The target is a WYL domain-containing protein from Actinomycetes.

Target sequence: MSCVEPTGDPVHRPEGFDLAESWREIADEVDRRRTPLEIQAICVPHGIGLLRMGLGDRLEVGGSTADGRIEVVIRGYNEHTLAGELAGLIEWLEVTGPPGVRDHLASIGNALVERYG

Starting antibody Fv, numbered sequentially along each chain: VH: DVQLQESGPSLVKPSQTLSLTCSVTGDSLTSTRWSWIRKFPGNRLEYMGYVNSSGKANYNPSLKSRISITRDTSKNQYYLDLNSVTTEDTATYYCANFSGAYWGQGTLVTVSA VL: DIVLTQSPATLSVTPGNSVSLSCRASQSVRDYRHWYQQKSHESPRLLIKYESTRASGIPSRFSGSGSGTDFTLSINSVETEDFGMYFCQQGRRSPTTFGGGTKLEIK

Predicted starting complex, target first:
């Protein structure tokens, strides 16, 4: 008696079960719980690769705006740590929402000018 | 210029799968997230889930065991499948873009024997 | 889930007067708070996104204010086309949730 069904064996598994797909779904949910804050921004096209390098799967790339920039959604752990990351990306990225994150970035900018200006 | 339109059956029997299509014109399915929302009798709104710009779905946990949201970028359509429906799934179903700026007109789906 | 409680359930107003609609969240939603209008037999219409930013094409008589736990939609000088249902929405925590609605009707 030999079984040649390496994955998705229907005898003791729910029909349609895919172990690899199930693990991806669990991992995605854990990642979202760890980075629940979402912000919206627009990015110059040549900055997308740089954003991906720094943000990885926290970056969701959308379509072009009328001026040729690209809409993105960025996930972060909390406003404080995310604002610090976004401040380092200001050359390529403009945050469009929420306004609290934009205000936090302005506060960082003011503090930098005060300290180093 | 962006328009969304729901289509599908208006009557579904209990235990069957409710299947709806949202047809999108004036924008690409890869430009943003695309959502399904429903409004129950009595005006309660429920966010069901979305498919994102890369085709991954995210679901309301209350529906996760029964819901599937998929898309076909070549047809510029995205889909709702809700399994094992009951009369409590009777609602007007809307598709909408991420910002909430554009909604379909809504389609009433009645679940009845 | 974050519960949004809207009050009052029904608000009667004479056109020309101003009103405020209240939404209370079970926990702070910070500035991830939005408002929708829905008239009979129409789809929801986005009025205010992210606390106080009016959506494109929304008249200036609509404004949003408040905090992440207690926020308000104000309508200055209500017009006859403003009657209908109003819903608040939060986008801070998954799943996104809506309030139960406030019906604005003619007095």
């Amino acid at each position: 008696m030999s079984c040649v069904e390496p994955t998705g064996d229907p005898v003791h598994r729910p029909e349609g079960f895919d172990l690899a797909e199930s693990w991806r779904e669990i991992a995605d949910e854990v990642d979202r719980r760890r980075t629940p804050l979402e912000i919206q921004a627009i990015c110059v096209p040549h900055g997308i690769g740089l954003l991906r390098m720094g943000l990885g799967d926290r970056l969701e790339v959308g379509g072009s705006t009328a001026d040729g920039r690209i809409e993105v959604v960025i996930r972060g752990y909390n406003e404080h740590t995310l604002a610090g990351e976004l401040a380092g990306l200001i050359e390529w990225l403009e945050v469009t929402g929420p306004p609290g994150v934009r205000d936090h970035l302005a506060s960082i900018g003011n503090a930098l000018v005060e300290r180093y200006g | 210029d962006v328009q969304l339109q729901e289509s599908g059956p208006s009557l579904v029997k209990p235990s069957q799968t409710l299947s709806l299509t949202c047809s999108v014109t004036g924008d690409s399915l890869t430009s943003t997230r695309w959502s399904w929302i429903r409004k129950f009798p009595g005006n309660r709104l429920e966010y069901m889930g979305y498919v994102n710009s890369s085709g991954k779905a995210n679901y309301n946990p209350s529906l996760k065991s029964r819901i599937s949201i998929t898309r076909d970028t070549s047809k510029n359509q995205y889909y709702l499948d809700l399994n094992s429906v009951t009369t409590e799934d009777t609602a007007t179903y809307y598709c909408a873009n991420f910002s909430g700026a554009y909604w379909g007109q809504g389609t009433l789906v009645t679940v009845s024997a | 889930d974050i519960v949004l409680t809207q009050s009052p359930a029904t608000l009667s107003v004479t056109p020309g007067n101003s009103v405020s609609l209240s939404c209370r969240a079970s926990q702070s939603v910070r500035d991830y708070r939005h408002w929708y209008q829905q008239k009979s037999h129409e789809s929801p219409r986005l009025l205010i996104k992210y606390e106080s930013t009016r959506a494109s094409g929304i008249p200036s008589r609509f404004s949003g204010s408040g905090s992440g736990t207690d926020f308000t939609l104000s309508i200055n000088s209500v017009e006859t086309e403003d009657f209908g249902m109003y819903f608040c929405q939060q986008g801070r925590r998954s799943p996104t949730t809506f309030g139960g609605g406030t019906k604005l009707e003619i007095k």

Every structure and binding outcome here is computed, not measured.

Heavy Y50, in CDR-H2, only grazes target R32 and E38. If we mutate Y to S at position 50, do we lose affinity? Yes, predicted affinity falls sharply, and no reliable pose emerges. Such faint contacts hardly explain this; perhaps the ring supports the surrounding loops.

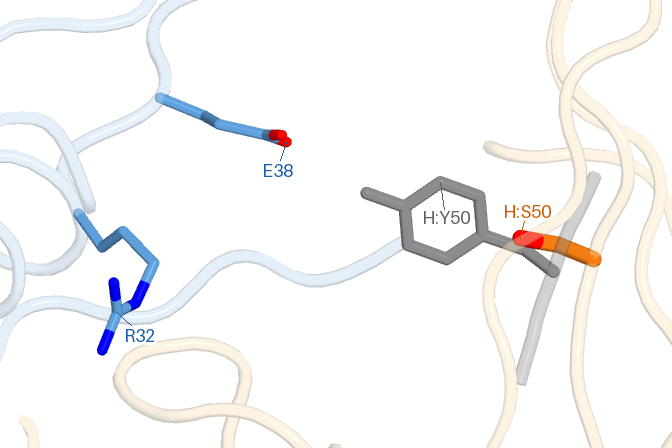
Heavy Y to S at position 50 near target R32 and E38, with the old side chain gray, the new one orange and target residues blue. Dashes in these pictures mark polar contacts in a single prediction; a bond that most other predictions lack is treated as absent in the text.

Heavy S99, in CDR-H3, has no steady target contact. How would you describe the impact of S to M at position 99? Strongly positive, by prediction, and this becomes the current lead. Methionine merely brushes target Q40, so the contacts leave the gain largely unexplained.

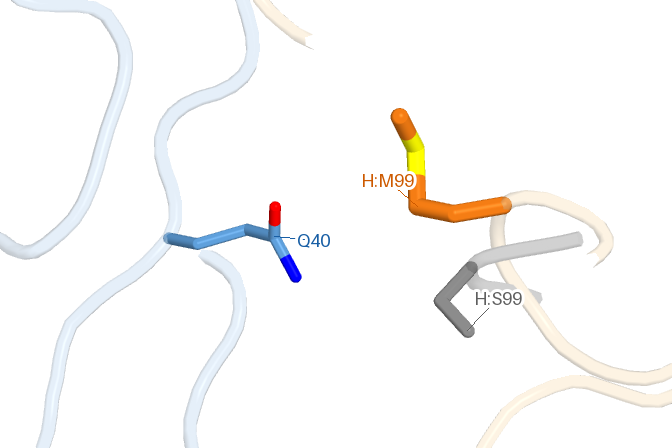
Heavy S to M at position 99, with target Q40.

Light Y32, in CDR-L1, packs against target L37, E38 and P98 and hydrogen-bonds to the E38 backbone. Should Y to H at position 32 go into affinity maturation? No, it is predicted to undermine binding badly. Histidine keeps only the P98 contact, probably lacking tyrosine's reach. A new salt bridge from light R92 to target E79 does not compensate.

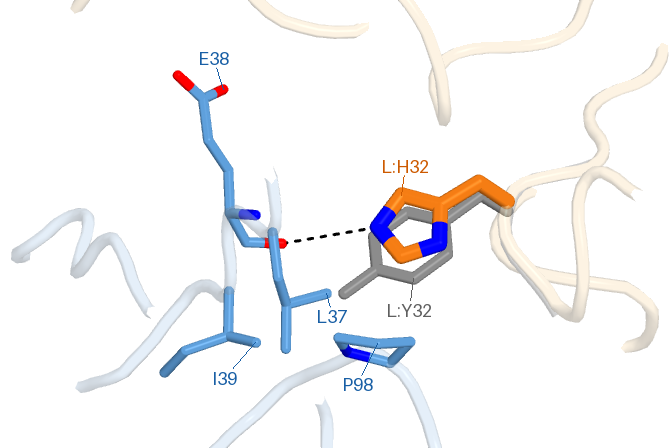
Light Y to H at position 32, with target L37, E38, I39 and P98.

Heavy T32, in CDR-H1, has no steady contact, and light R93, in CDR-L3, skims target P36. Do T to V at heavy position 32 and R to L at light position 93 damage the interface? No, predicted binding improves, and both are carried forward. The valine nestles against target E60, G62 and E71 through V73, while the leucine makes no steady contact. Heavy T30 replaces S31 in bonding to the target G63 backbone. Added nonpolar packing may help, but this trial cannot divide the credit.

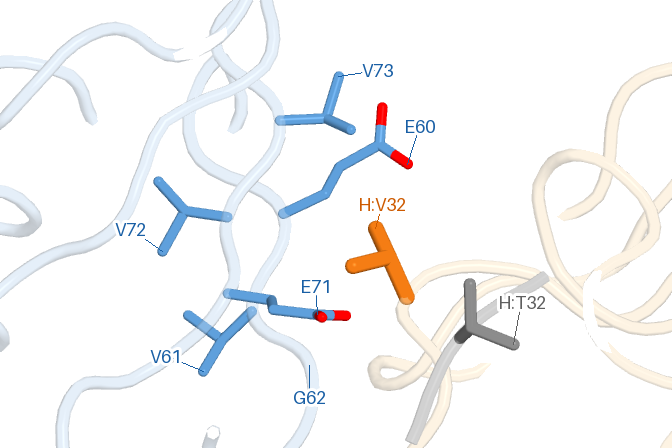
Heavy T to V at position 32, with target E60 through G62 and E71 through V73.

Heavy K56, in CDR-H2, forms salt bridges with target D28 and D57, and light Y32 holds target L37, E38 and P98. Would K to Y at heavy position 56 with Y to L at light position 32 bind better or worse than the current lead? Far worse, the prediction says. The pose shifts, and heavy Y56 trades the salt bridges for packing and a hydrogen bond with target R32. Light L32, which has no hydroxyl, retains only P98. Either loss could contribute.

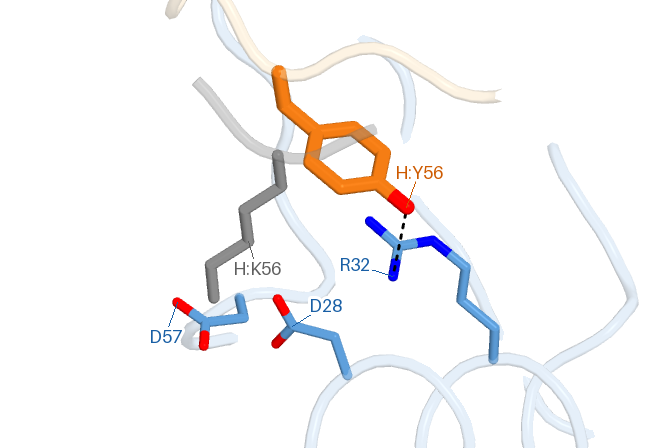
Heavy K to Y at position 56, with target D28, R32 and D57.

Heavy S53 hydrogen-bonds to the target V61 backbone. Light D31 packs against target P98 and P99 and bonds to the G100 backbone. Can S to G at heavy position 53 with D to Y at light position 31 be regarded as beneficial? No, the pair is predicted to be detrimental. Glycine loses contact, and tyrosine covers P98 through G100 without the hydrogen bond. Packing may be a poor substitute for those two bonds.

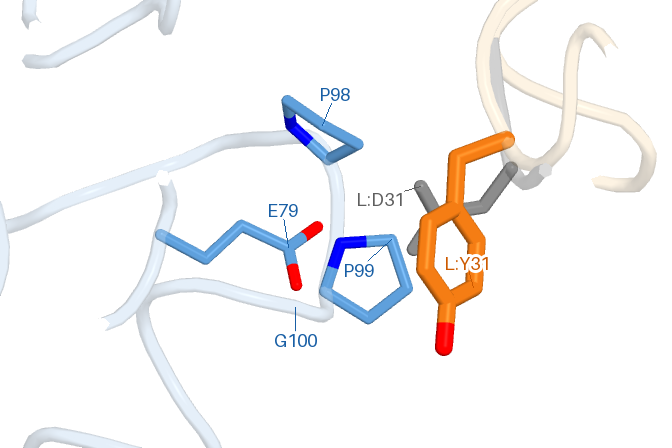
Light D to Y at position 31, with target E79 and P98 through G100.

Heavy K56 still pairs with target D28 and D57. If we make K to Y at position 56 alone, do we lose affinity? No, predicted affinity is kept, though the current lead stays. Packing against target R32 may offset the lost salt bridges. This points to light L32 as the main problem in the earlier pair.

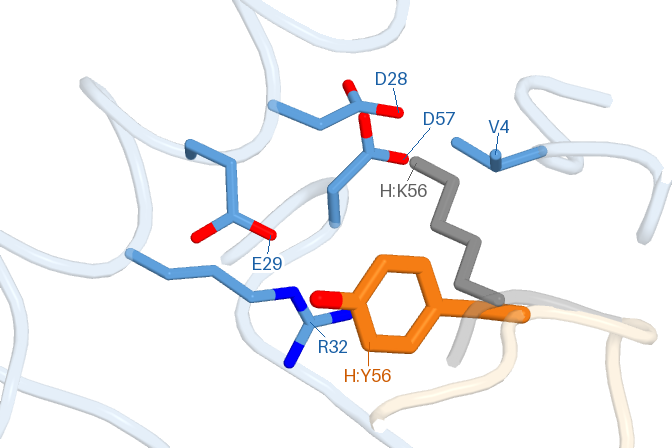
Heavy K to Y at position 56, with target D28, E29, R32 and D57.

Light Y50, in CDR-L2, hydrogen-bonds to target Q40 and lies against Q40, G97 and P98. What is the impact of Y to M at position 50? Strongly negative in the prediction, with no dependable pose. A flexible methionine probably cannot replace a flat ring and its hydroxyl.

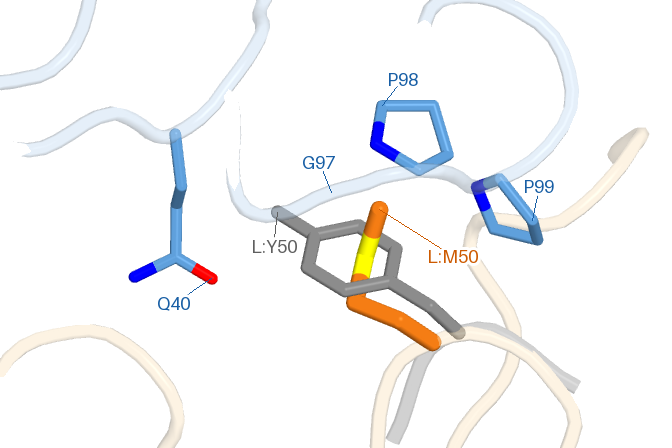
Light Y to M at position 50, laid onto the earlier pose, with target Q40 and G97 through P99.

Light R92 and P95, in CDR-L3, have no steady target contacts. Should R to Y at position 92 and P to E at position 95 go into maturation? Yes, together they boost predicted binding and join the current lead. The tyrosine just grazes target L37, and the glutamate makes no steady contact. However, light L93 now packs against target P36 and L37, and light S94 bonds to the P36 backbone, suggesting that the loop sits better.

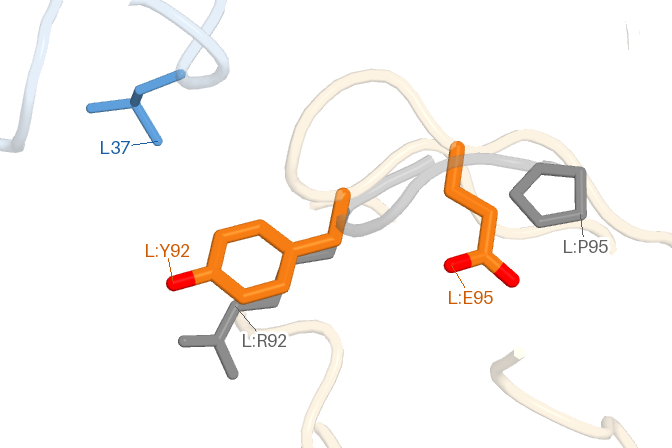
Light R to Y at position 92 and P to E at position 95, with target L37.

Heavy Y50 lightly touches target R32 and E60, while light Y32 retains target L37, E38 and P98. Do Y to F at heavy position 50 and Y to H at light position 32 damage the interface? Yes, predicted binding suffers greatly. Phenylalanine grazes E60, and histidine again holds only P98. The histidine was costly alone, so phenylalanine's effect remains unknown.

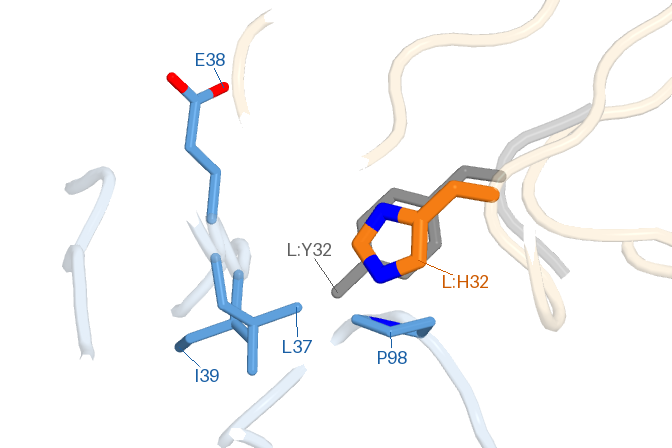
Light Y to H at position 32, with target L37, E38, I39 and P98.

Heavy S53 bonds to the target V61 backbone, and light Y92 skims target L37. Would S to G at heavy position 53 with Y to L at light position 92 bind better or worse? Much worse, as modelled. Glycine only brushes V61, leucine only brushes target E38, and heavy A57 and N58 lose hydrogen bonds to target R32. CDR-H2 seems to loosen, though neither mutation is isolated.

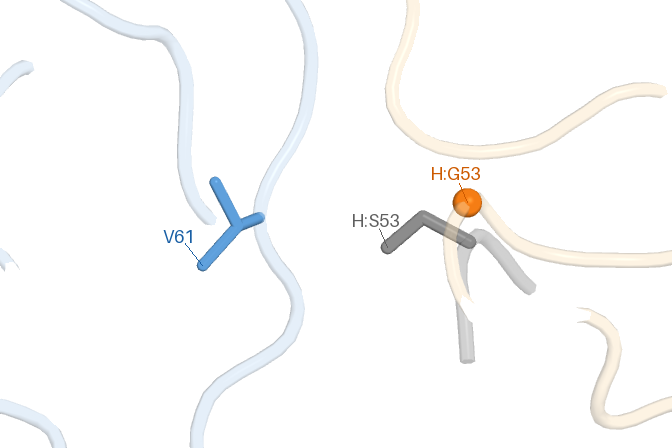
Heavy S to G at position 53, with target V61.

Heavy N52 packs against and hydrogen-bonds to target E60, and light Y32 spans target L37, E38 and P98. Are N to D at heavy position 52 and Y to W at light position 32 beneficial? No, they are predicted to be very detrimental, leaving no trustworthy pose. Aspartate could repel E60, and tryptophan may fit poorly where tyrosine sat.

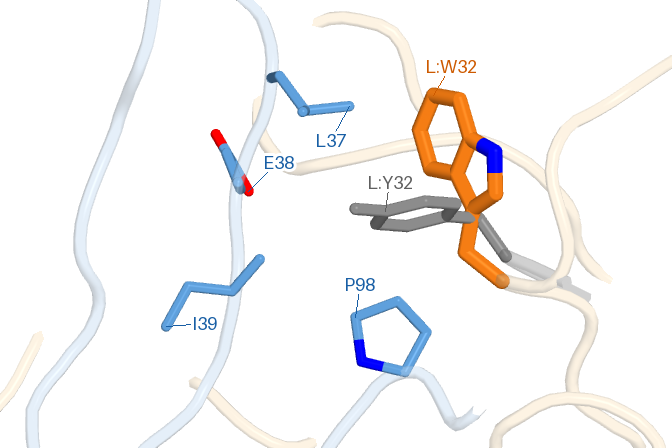
Light Y to W at position 32, laid onto the earlier pose, with target L37, E38, I39 and P98.

Light L93 rests against target P36 and L37. If we mutate L to W at position 93, do we lose affinity? Yes, predicted affinity drops steeply. Tryptophan packs against target R32 instead, and heavy N52, K56 and A57 lose contacts. Its bulk probably disturbs the heavy chain's fit.

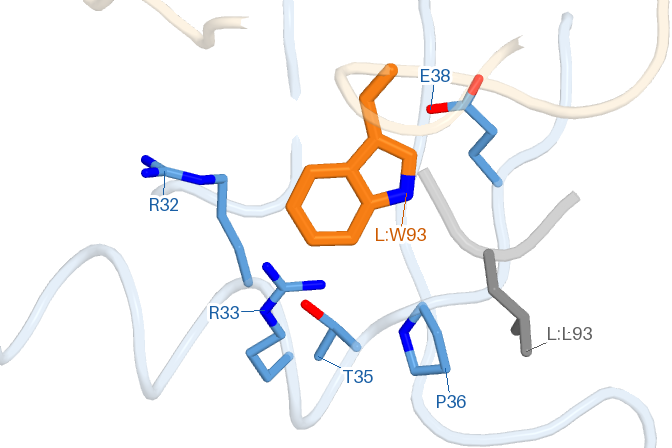
Light L to W at position 93, with the old binder laid onto the new pose and target R32, R33, T35, P36 and E38.

Starting from that same leucine against target P36 and L37, what is the impact of L to D at light position 93? Negative, by prediction. Aspartate makes no steady contact, and light S94 loses its backbone bond to P36. A short, charged side chain seems ill suited to this nonpolar patch.

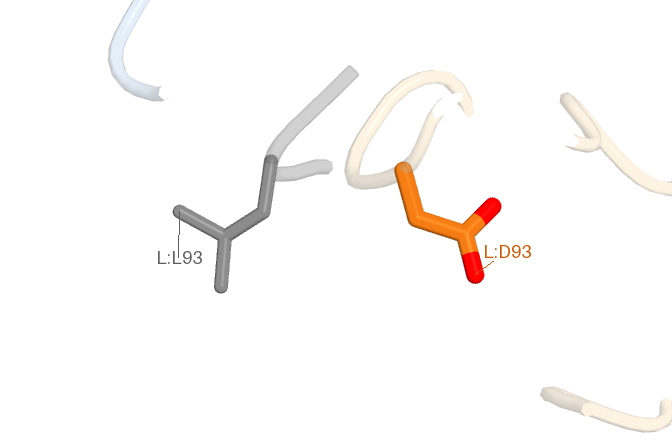
Light L to D at position 93, with the old binder laid onto the new pose and no target residue near enough to draw.

Heavy S53 holds the target V61 backbone, and light Y92 sits at the edge of target L37. Should S to Y at heavy position 53 and Y to P at light position 92 go into maturation? No, they severely weaken predicted binding. Tyrosine gives up the hydrogen bond to lie against target G62 and G63, while proline makes no steady contact. The lost bond or a stiffened CDR-L3 could be responsible.

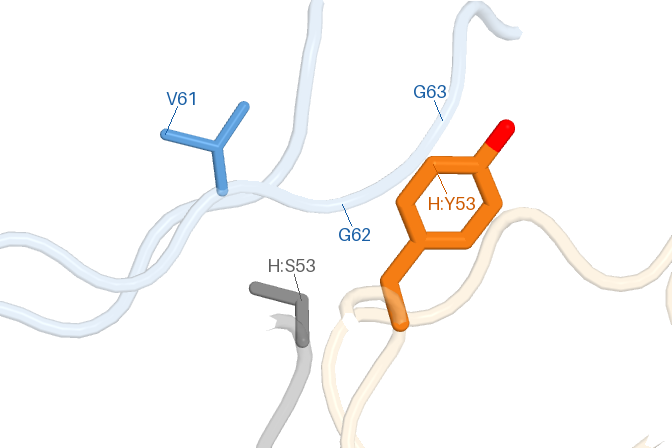
Heavy S to Y at position 53, with target V61 through G63.

Heavy V32 packs against target E60, G62 and E71 through V73. Does reverting V to T at position 32 damage the interface? No, predicted binding holds, and the current lead keeps its valine. The pose shifts and the packing disappears, but heavy S31 regains its backbone bond to target G63. The loop seems to have two comparable arrangements.

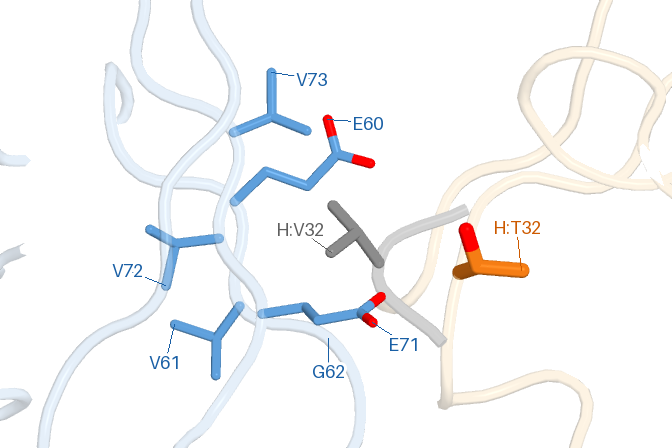
Heavy V to T at position 32, with target E60 through G62 and E71 through V73.

Light R30, in CDR-L1, forms a salt bridge with target E79. Would R to P at position 30 bind better or worse than the current lead? Far worse, according to the prediction. Proline makes no steady contact, and light D31 ends up near the like-charged E79. Lost attraction, new repulsion and a constrained backbone may all contribute.

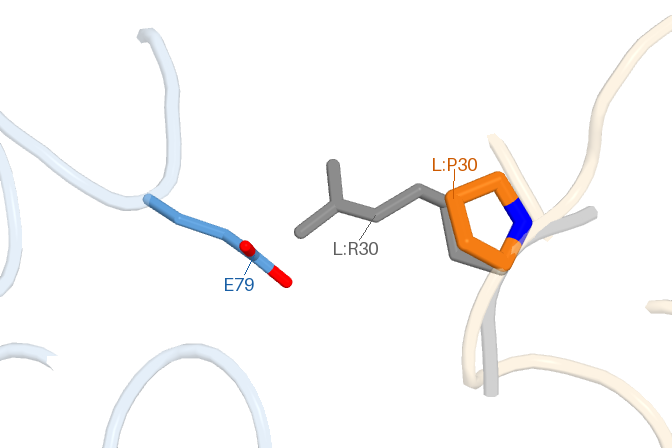
Light R to P at position 30, with target E79.

The best design, predicted to bind far better than the start, carries heavy V32 and M99 with light Y92, L93 and E95.

Final sequence: VH: DVQLQESGPSLVKPSQTLSLTCSVTGDSLTSVRWSWIRKFPGNRLEYMGYVNSSGKANYNPSLKSRISITRDTSKNQYYLDLNSVTTEDTATYYCANFMGAYWGQGTLVTVSA VL: DIVLTQSPATLSVTPGNSVSLSCRASQSVRDYRHWYQQKSHESPRLLIKYESTRASGIPSRFSGSGSGTDFTLSINSVETEDFGMYFCQQGYLSETTFGGGTKLEIK

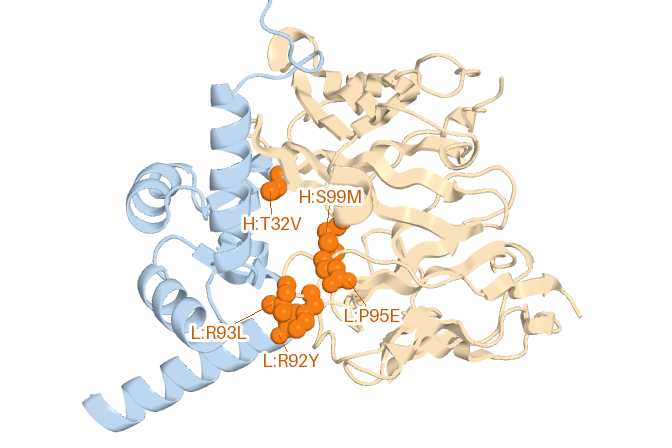
The final complex, with the target pale blue, the binder pale orange and the changed side chains as orange spheres.

For this target, the predictions favor tyrosines at light 32 and 50, combining packing around target P98 with hydrogen bonds to the E38 backbone and Q40. They favor arginine at light 30 opposite target E79, and a medium nonpolar side chain at light 93 against target P36 and L37. Heavy Y50 and M99 are preferred over serine despite little direct contact, and light Y92 and E95 help as a pair.

With less certainty, since they were changed only in pairs, the predictions favor keeping the small hydrogen-bonding residues heavy N52, heavy S53 and light D31, which meet target E60, V61 and G100. Heavy 32 accepts valine or threonine, and heavy 56 lysine or tyrosine. They disfavor replacing either of those two light-chain tyrosines, putting proline at light 30, or placing a bulky or acidic residue at light 93.